# Designing a minibinder against a Rhodobacterales nickel transporter

The target is a protein from Rhodobacterales annotated as a nickel transporter, and the sequence used here may be just one domain of it.

Target sequence: MIDWTRVAELRSEIGEDDFAEVIVLFLEEADEVIARLRLGDRTRLAHDLHFLKGSALNIGLSGLAQLCHEGERACTSGQAPLVDLDNLLACHDQSRIQFCAGLATQERQIRNSAKASSPVMSR

The site is mostly helical, with exposed hydrophobic side chains bordered by many acidic ones. The binder is a 68-residue miniprotein that meets it with its second and third helices.

Starting binder: MFEEEKKALIKLAKHLSPQLRREFEDMLEYYEDMADDENVSEEGIEFIRAKINKIARILKKLVKRKAQ

Folding the sequences together gives this model.
Amino acid sequence: MIDWTRVAELRSEIGEDDFAEVIVLFLEEADEVIARLRLGDRTRLAHDLHFLKGSALNIGLSGLAQLCHEGERACTSGQAPLVDLDNLLACHDQSRIQFCAGLATQERQIRNSAKASSPVMSR
Amino acid sequence: MFEEEKKALIKLAKHLSPQLRREFEDMLEYYEDMADDENVSEEGIEFIRAKINKIARILKKLVKRKAQ
């Protein structure tokens, strides 16, 4: 579940030259929180879910953002043990694979179009 | 510990769209909260410093591009 409209907005704002670096930054920050949760560190669970929600929304991982929001609400209402981290971690892994695969496909399509014309980048 | 650097970087982030600005602000606040934990180790502080330096470099690059 990827919001490709958000991805396009981000790409347009940043520009092609820096887009990959910014995406890597946002993914690495999310990955580090996910890694701590995967090791069983629930000591800052509500805080971690809030951070993940914001990062996920920014790069268009809408499915992950929804699960993070629901988990954050569960923590706030005293239901932290009900947070299904296994499902959230699986969603992150699947979303990351879909996101990176979609970006790779877009890069090939952009590169193929560049052989005929390059309205964004010229050589 | 990183309050002055955070304030300067937040001023720079004002040049970005609201969505990008919010993400950079969230990252800076996340690491500042981590650094304010009295139990944070020296290794933890160095990790946080490296993260803030990386965030600052990317933010300054993006802002410089828009200033053109």

Every structure here is a model, and every binding outcome is a prediction drawn from those models rather than a measurement.

Binder helix 2 lies across target L25, F26 and F51, reaching R6 and N58 at one end and H47 at the other. Helix 3 follows an acidic strip made of target D17, D18, E21, E28, E29 and E32. All edits are to the binder, and each variant is built from, and compared with, the best design so far.

## The acidic strip and the hydrophobic center

K54D is expected to reduce affinity. The original lysine in helix 3 lies against target L25 and forms a salt bridge with E28, while the shorter aspartate only grazes L25. Losing that reach and placing a negative charge near an acidic surface probably both hurt, and K54 stays.

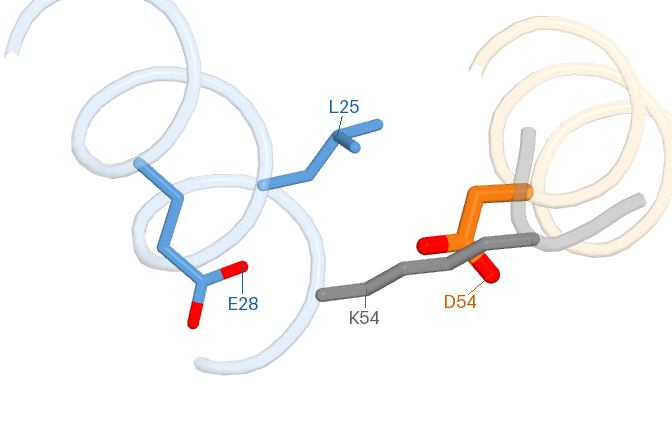
K54D beside target L25 and E28, with the old side chain gray, the new one orange and target residues blue. Dashes in these pictures mark polar contacts in a single prediction; the text goes by what most predictions agree on, which may be fewer bonds.

E23M+F47Y leaves predicted binding about where it was. In helix 2, methionine keeps the glutamate's contacts with target F26 and N58 and adds L10, but gives up S55 and the hydrogen bond to it. In helix 3, tyrosine hydrogen-bonds to target E32, which phenylalanine hardly reaches. A loss and a gain may be cancelling, and neither edit is kept.

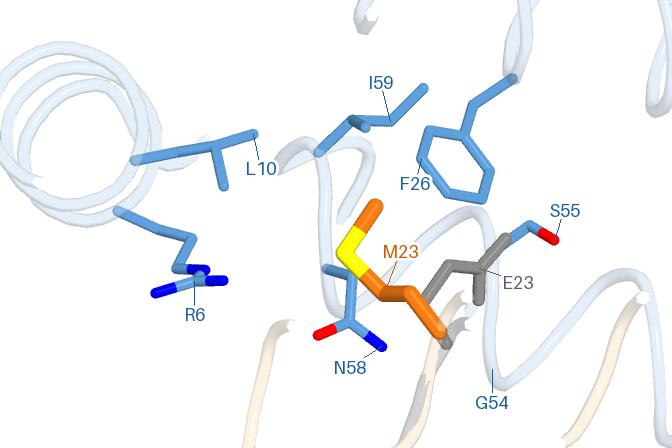
E23M with nearby target residues, including L10, F26, S55 and N58.

D26N outperforms the starting design in silico. The aspartate in helix 2 makes little contact with target F51, whereas asparagine rests against it and hydrogen-bonds to its backbone. An amide can donate a hydrogen bond where a carboxylate cannot, which plausibly explains the gain. Elsewhere, binder D33 picks up a salt bridge with target R44, while binder Q19 and F24 each lose an interaction. D26N carries forward.

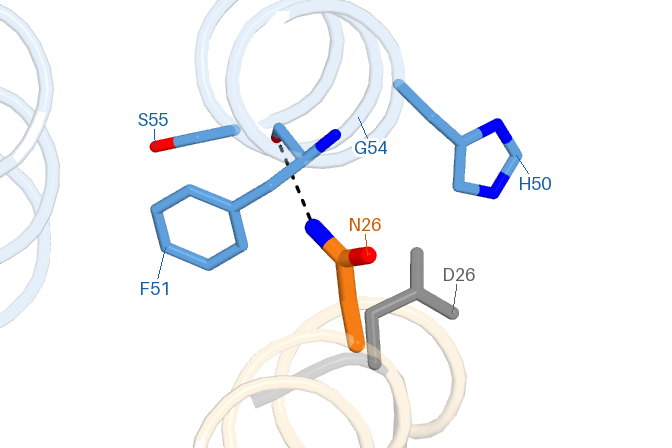
D26N next to target H50, F51, G54 and S55.

## Side chains facing target D18 to F26

K61Y+L62R is predicted to impair binding severely. Before the edits, binder K61 forms salt bridges with target D18 and E21, and its helix 3 neighbor L62 sits against D18 and V22. The variant has no reliably modeled placement, so there are no new contacts to interpret and neither edit can be singled out.

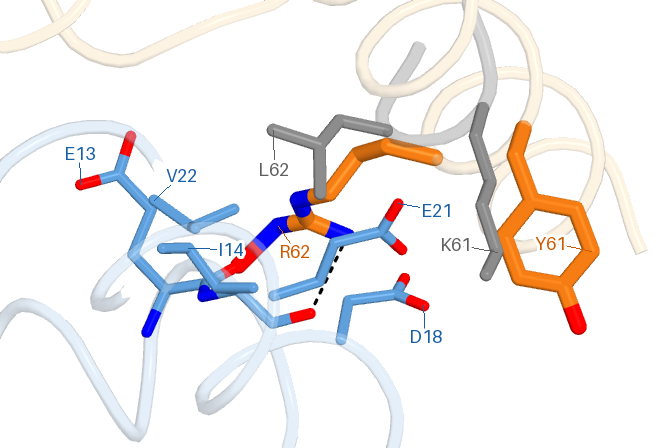
K61Y+L62R near target D18, E21 and V22.

With I58R, the design is expected to be a much weaker binder. Isoleucine in helix 3 nestles against target E21 and L25. Arginine keeps L25 and gains a salt bridge with E28, but leaves E21, and binder N26, K51 and K54 all lose packing. Even beside an acidic strip, this position seems to need a compact hydrophobic group more than a charge.

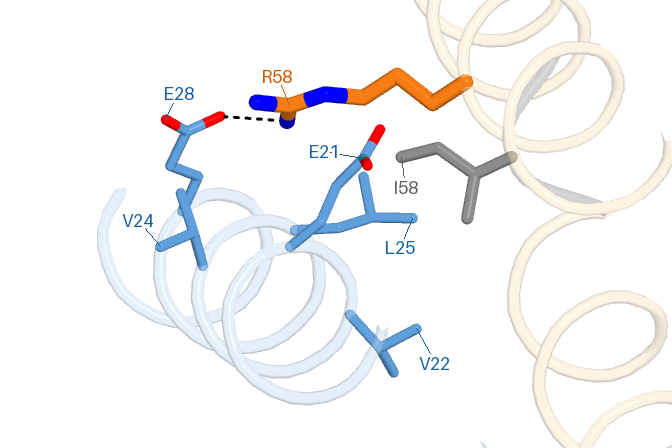
I58R among target E21, V22, V24, L25 and E28.

L20H underperforms by a wide margin in silico. Leucine, near the start of helix 2, contacts target F26, while histidine turns to L10, E13 and I14. Binder F24 also loses target F26, and binder N26 loses its hydrogen bond to the F51 backbone. The polar ring likely fits this greasy spot poorly and unsettles the helix, despite a few contacts gained farther along.

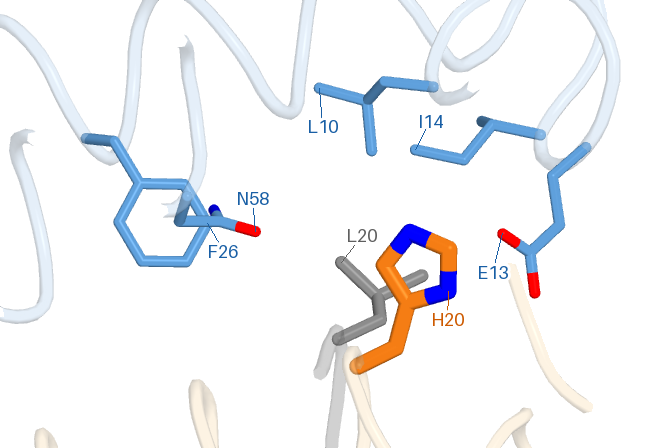
L20H with target L10, E13, I14, F26 and N58.

N26K+K61M is expected to reduce affinity sharply. Lysine at 26 finds no stable partner, giving up asparagine's packing and hydrogen bond at target F51. Methionine at 61 still touches target D18 but cannot form the salt bridges to D18 and E21. Each edit removes polar interactions, so either could be responsible.

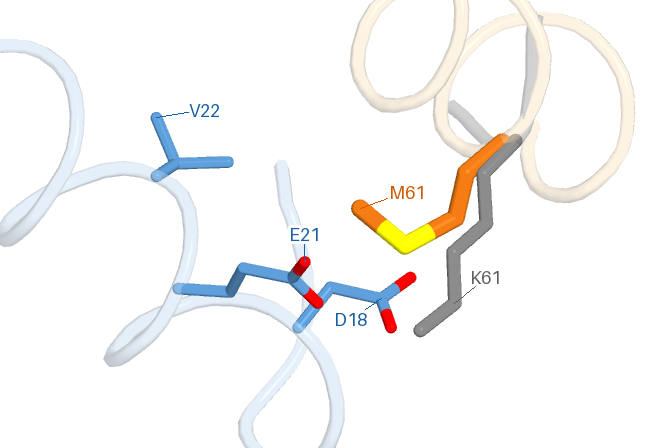
K61M beside target D18, E21 and V22.

## Around the perimeter of the site

D33N+K54R is predicted to improve binding. At the far end of helix 2, asparagine trades the salt bridge with target R44 for a hydrogen bond and settles against H47. Arginine at 54 preserves the lysine's contact with target L25 and its salt bridge with E28, and binder N26 now also touches target G54. The benefit could come from either edit, and both are carried forward.

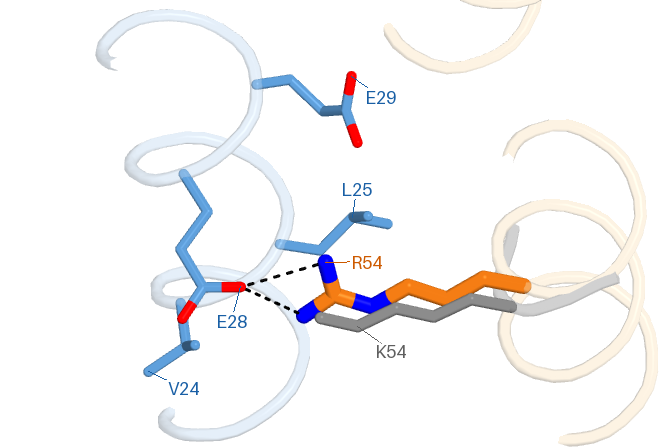
K54R with target V24, L25, E28 and E29.

Q19M+R21A+F47Y is expected to enhance affinity. At the start of helix 2, methionine keeps the glutamine's contact with target R6 and adds packing and a backbone hydrogen bond at N58. Binder position 21 has no lasting target contact as arginine or alanine. Y47 again hydrogen-bonds to target E32, and binder E23 regains its hydrogen bond to S55. The credit cannot be divided, and all three edits join the best design so far.

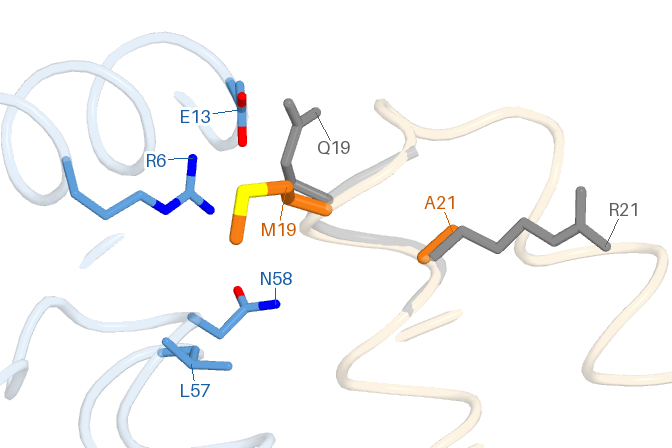
Q19M+R21A near target R6, E13, L57 and N58.

M19P+Y30L+Y47S falls far behind in silico. The edits remove the methionine that lies against target R6 and N58, the tyrosine that hydrogen-bonds to E32, and binder Y30, which covers target V33 and F51 while hydrogen-bonding to R36 and D48. Leucine could offer some of that packing but has no hydroxyl. The modeled complex is too uncertain to show which loss matters most.

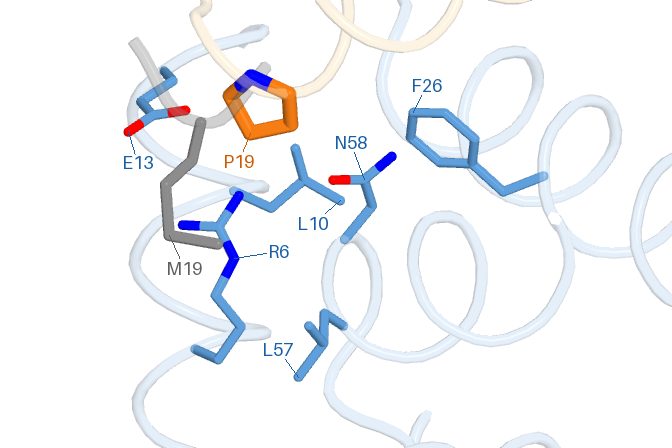
M19P near target R6, L10, E13, F26, L57 and N58.

F24R+R54Q+L62F is expected to be a far weaker binder. Arginine at 24 still contacts target F26 and adds a salt bridge with E29. Glutamine at 54 leaves target L25 and E28 for F51, and phenylalanine at 62 keeps V22 but loses D18. The whole binder shifts, and its L20, M27 and Y31 lose packing, so the new salt bridge appears to be poor compensation.

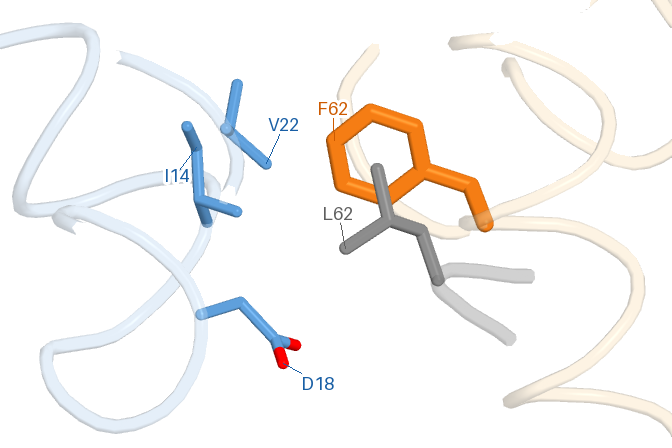
L62F with target I14, D18 and V22.

M19K+F24Y+I55H is predicted to impair binding greatly. Lysine at 19 swaps target N58 for E9 and E13, forming a salt bridge with the latter, and tyrosine at 24 stays on F26. In helix 3, histidine contacts target L25 and hydrogen-bonds to E29, where isoleucine only brushes L25. However, binder L20 loses target I14, and M27 loses L25 and F26. The added polar contacts may come at the expense of central packing.

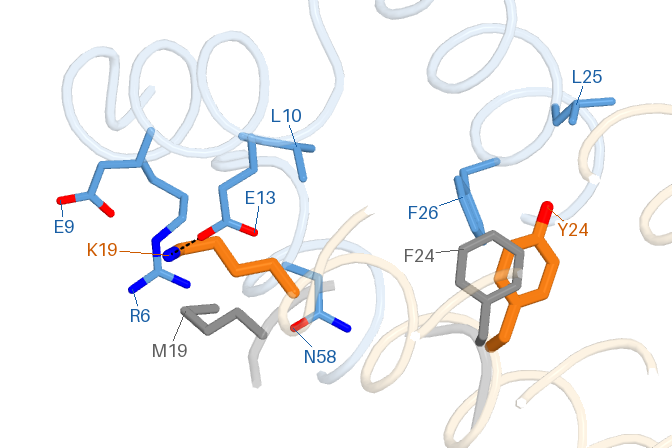
M19K+F24Y near target R6, E9, E13, L25, F26 and N58.

## Helix 2 over target F26 and F51

M27N underperforms the best design so far in silico. Methionine spans target L25, F26, E29 and F51, while asparagine reaches only F51. A long, flexible, nonpolar side chain seems to fill this space in a way that a short amide cannot.

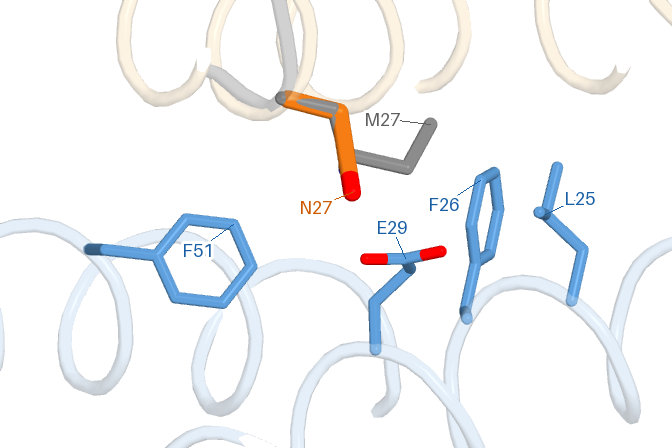
M27N among target L25, F26, E29 and F51.

E23M, now made alone on a design that already carries Y47, is expected to reduce affinity. As before, methionine gains target L10 and loses S55 and its hydrogen bond. Binder M19 also moves off target N58, and L20 loses F26. The glutamate probably helps position this end of the helix. The result fits the idea that F47Y offset a loss earlier, although the surrounding design has changed.

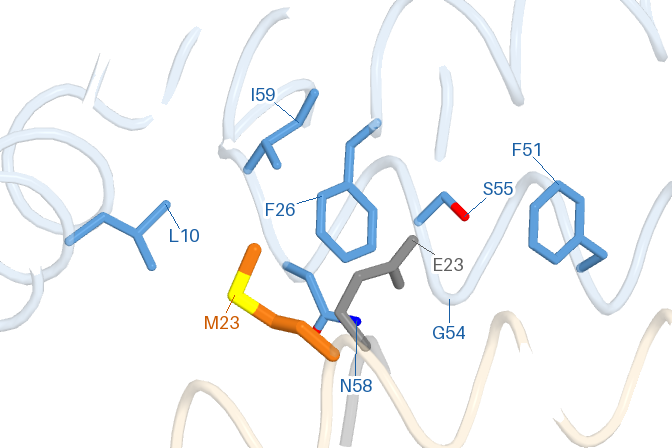
E23M with target L10, F26, S55, N58 and their neighbors.

## Helix 3 along the acidic strip

R54V+K61Y is expected to be a weaker binder. Valine makes no persistent contact where arginine reaches target L25 and E28. Tyrosine touches and hydrogen-bonds to target D18, replacing the lysine's salt bridges to D18 and E21. Binder R57 also loses its bridge to E21, and binder R22 comes close to the like-charged target R6. Poorer charge matching is a likely cause, though the edits cannot be separated.

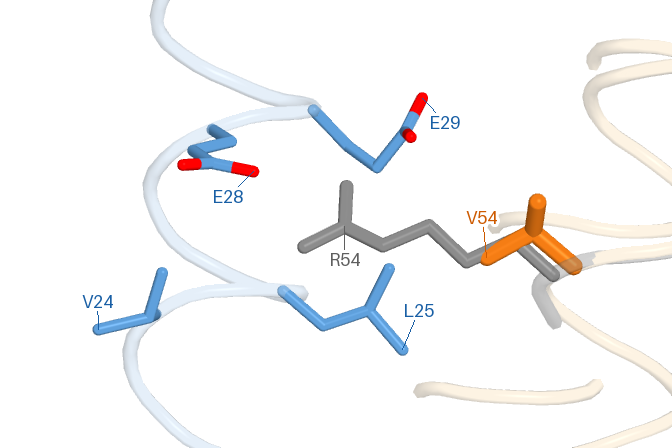
R54V beside target V24, L25, E28 and E29.

R65F is predicted to impair binding. Near the end of helix 3, arginine forms salt bridges with target D17 and D18, whereas phenylalanine finds nothing to hold. An aromatic ring presumably has little to offer these carboxylates.

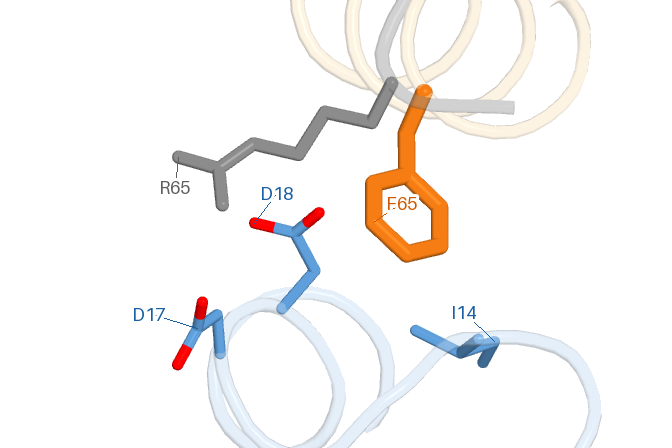
R65F near target I14, D17 and D18.

L62T underperforms heavily in silico. Leucine lies against target D18 and V22, and threonine only skims them. Binder M19 also loses its packing on target N58. These contact changes look modest for so large a drop.

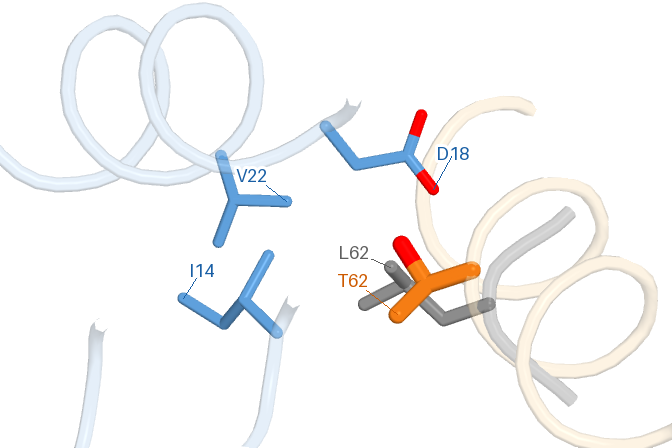
L62T with target I14, D18 and V22.

L62G is expected to leave affinity about the same. Glycine loses target V22 and scarcely reaches D18. At the other side of the site, binder M19 and L20 gain target L10 and E23 hydrogen-bonds to N58, while S17 and M19 lose hydrogen bonds. That rearrangement may compensate, but lost leucine packing alone cannot explain the threonine result, and the contacts leave the difference unresolved. L62 stays.

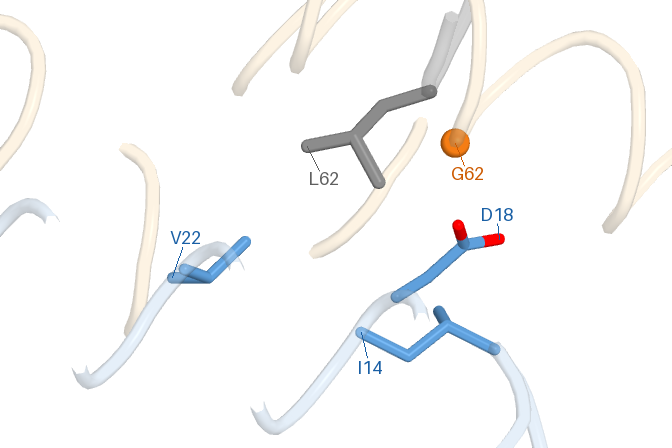
L62G with target I14, D18 and V22.

## The interface as a whole

The best design overall carries Q19M+R21A+D26N+D33N+F47Y+K54R. It far outperforms the starting design in silico, and its interface is modeled with confidence.

Final binder: MFEEEKKALIKLAKHLSPMLAREFENMLEYYENMADDENVSEEGIEYIRAKINRIARILKKLVKRKAQ

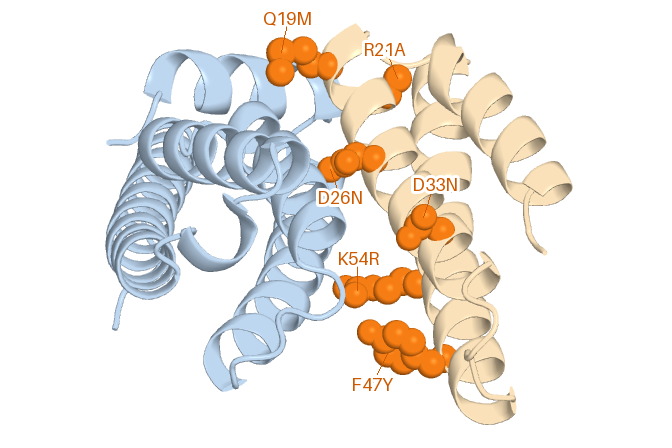
The final complex, with the target pale blue, the binder pale orange and side chains that differ from the start as orange spheres.

The predictions favor nonpolar side chains over the target's hydrophobic center. Binder L20, M27 and I58 cover target I14, L25, F26 and F51, and a polar or charged replacement at any of them is predicted to weaken binding. Binder F24 and Y30 add aromatic packing, although neither is tested alone.

Beside that center, the models favor specific hydrogen bonds: an amide at binder 26 for the target F51 backbone, and glutamate at 23 for target S55. Binder M19, N33 and Y47 suit the perimeter, with the caveat that they arrive alongside other edits.

Along the acidic strip, the predictions favor long, positive side chains: binder 54 facing target E28, 65 facing D17 and D18, and probably 61 facing D18 and E21. Leucine is a reasonable choice at 62, where glycine is tolerated and threonine is not. The modeled results argue against a negative charge at 54, against stripping positive charges from helix 3, and against buying a new salt bridge at the cost of packing in the center.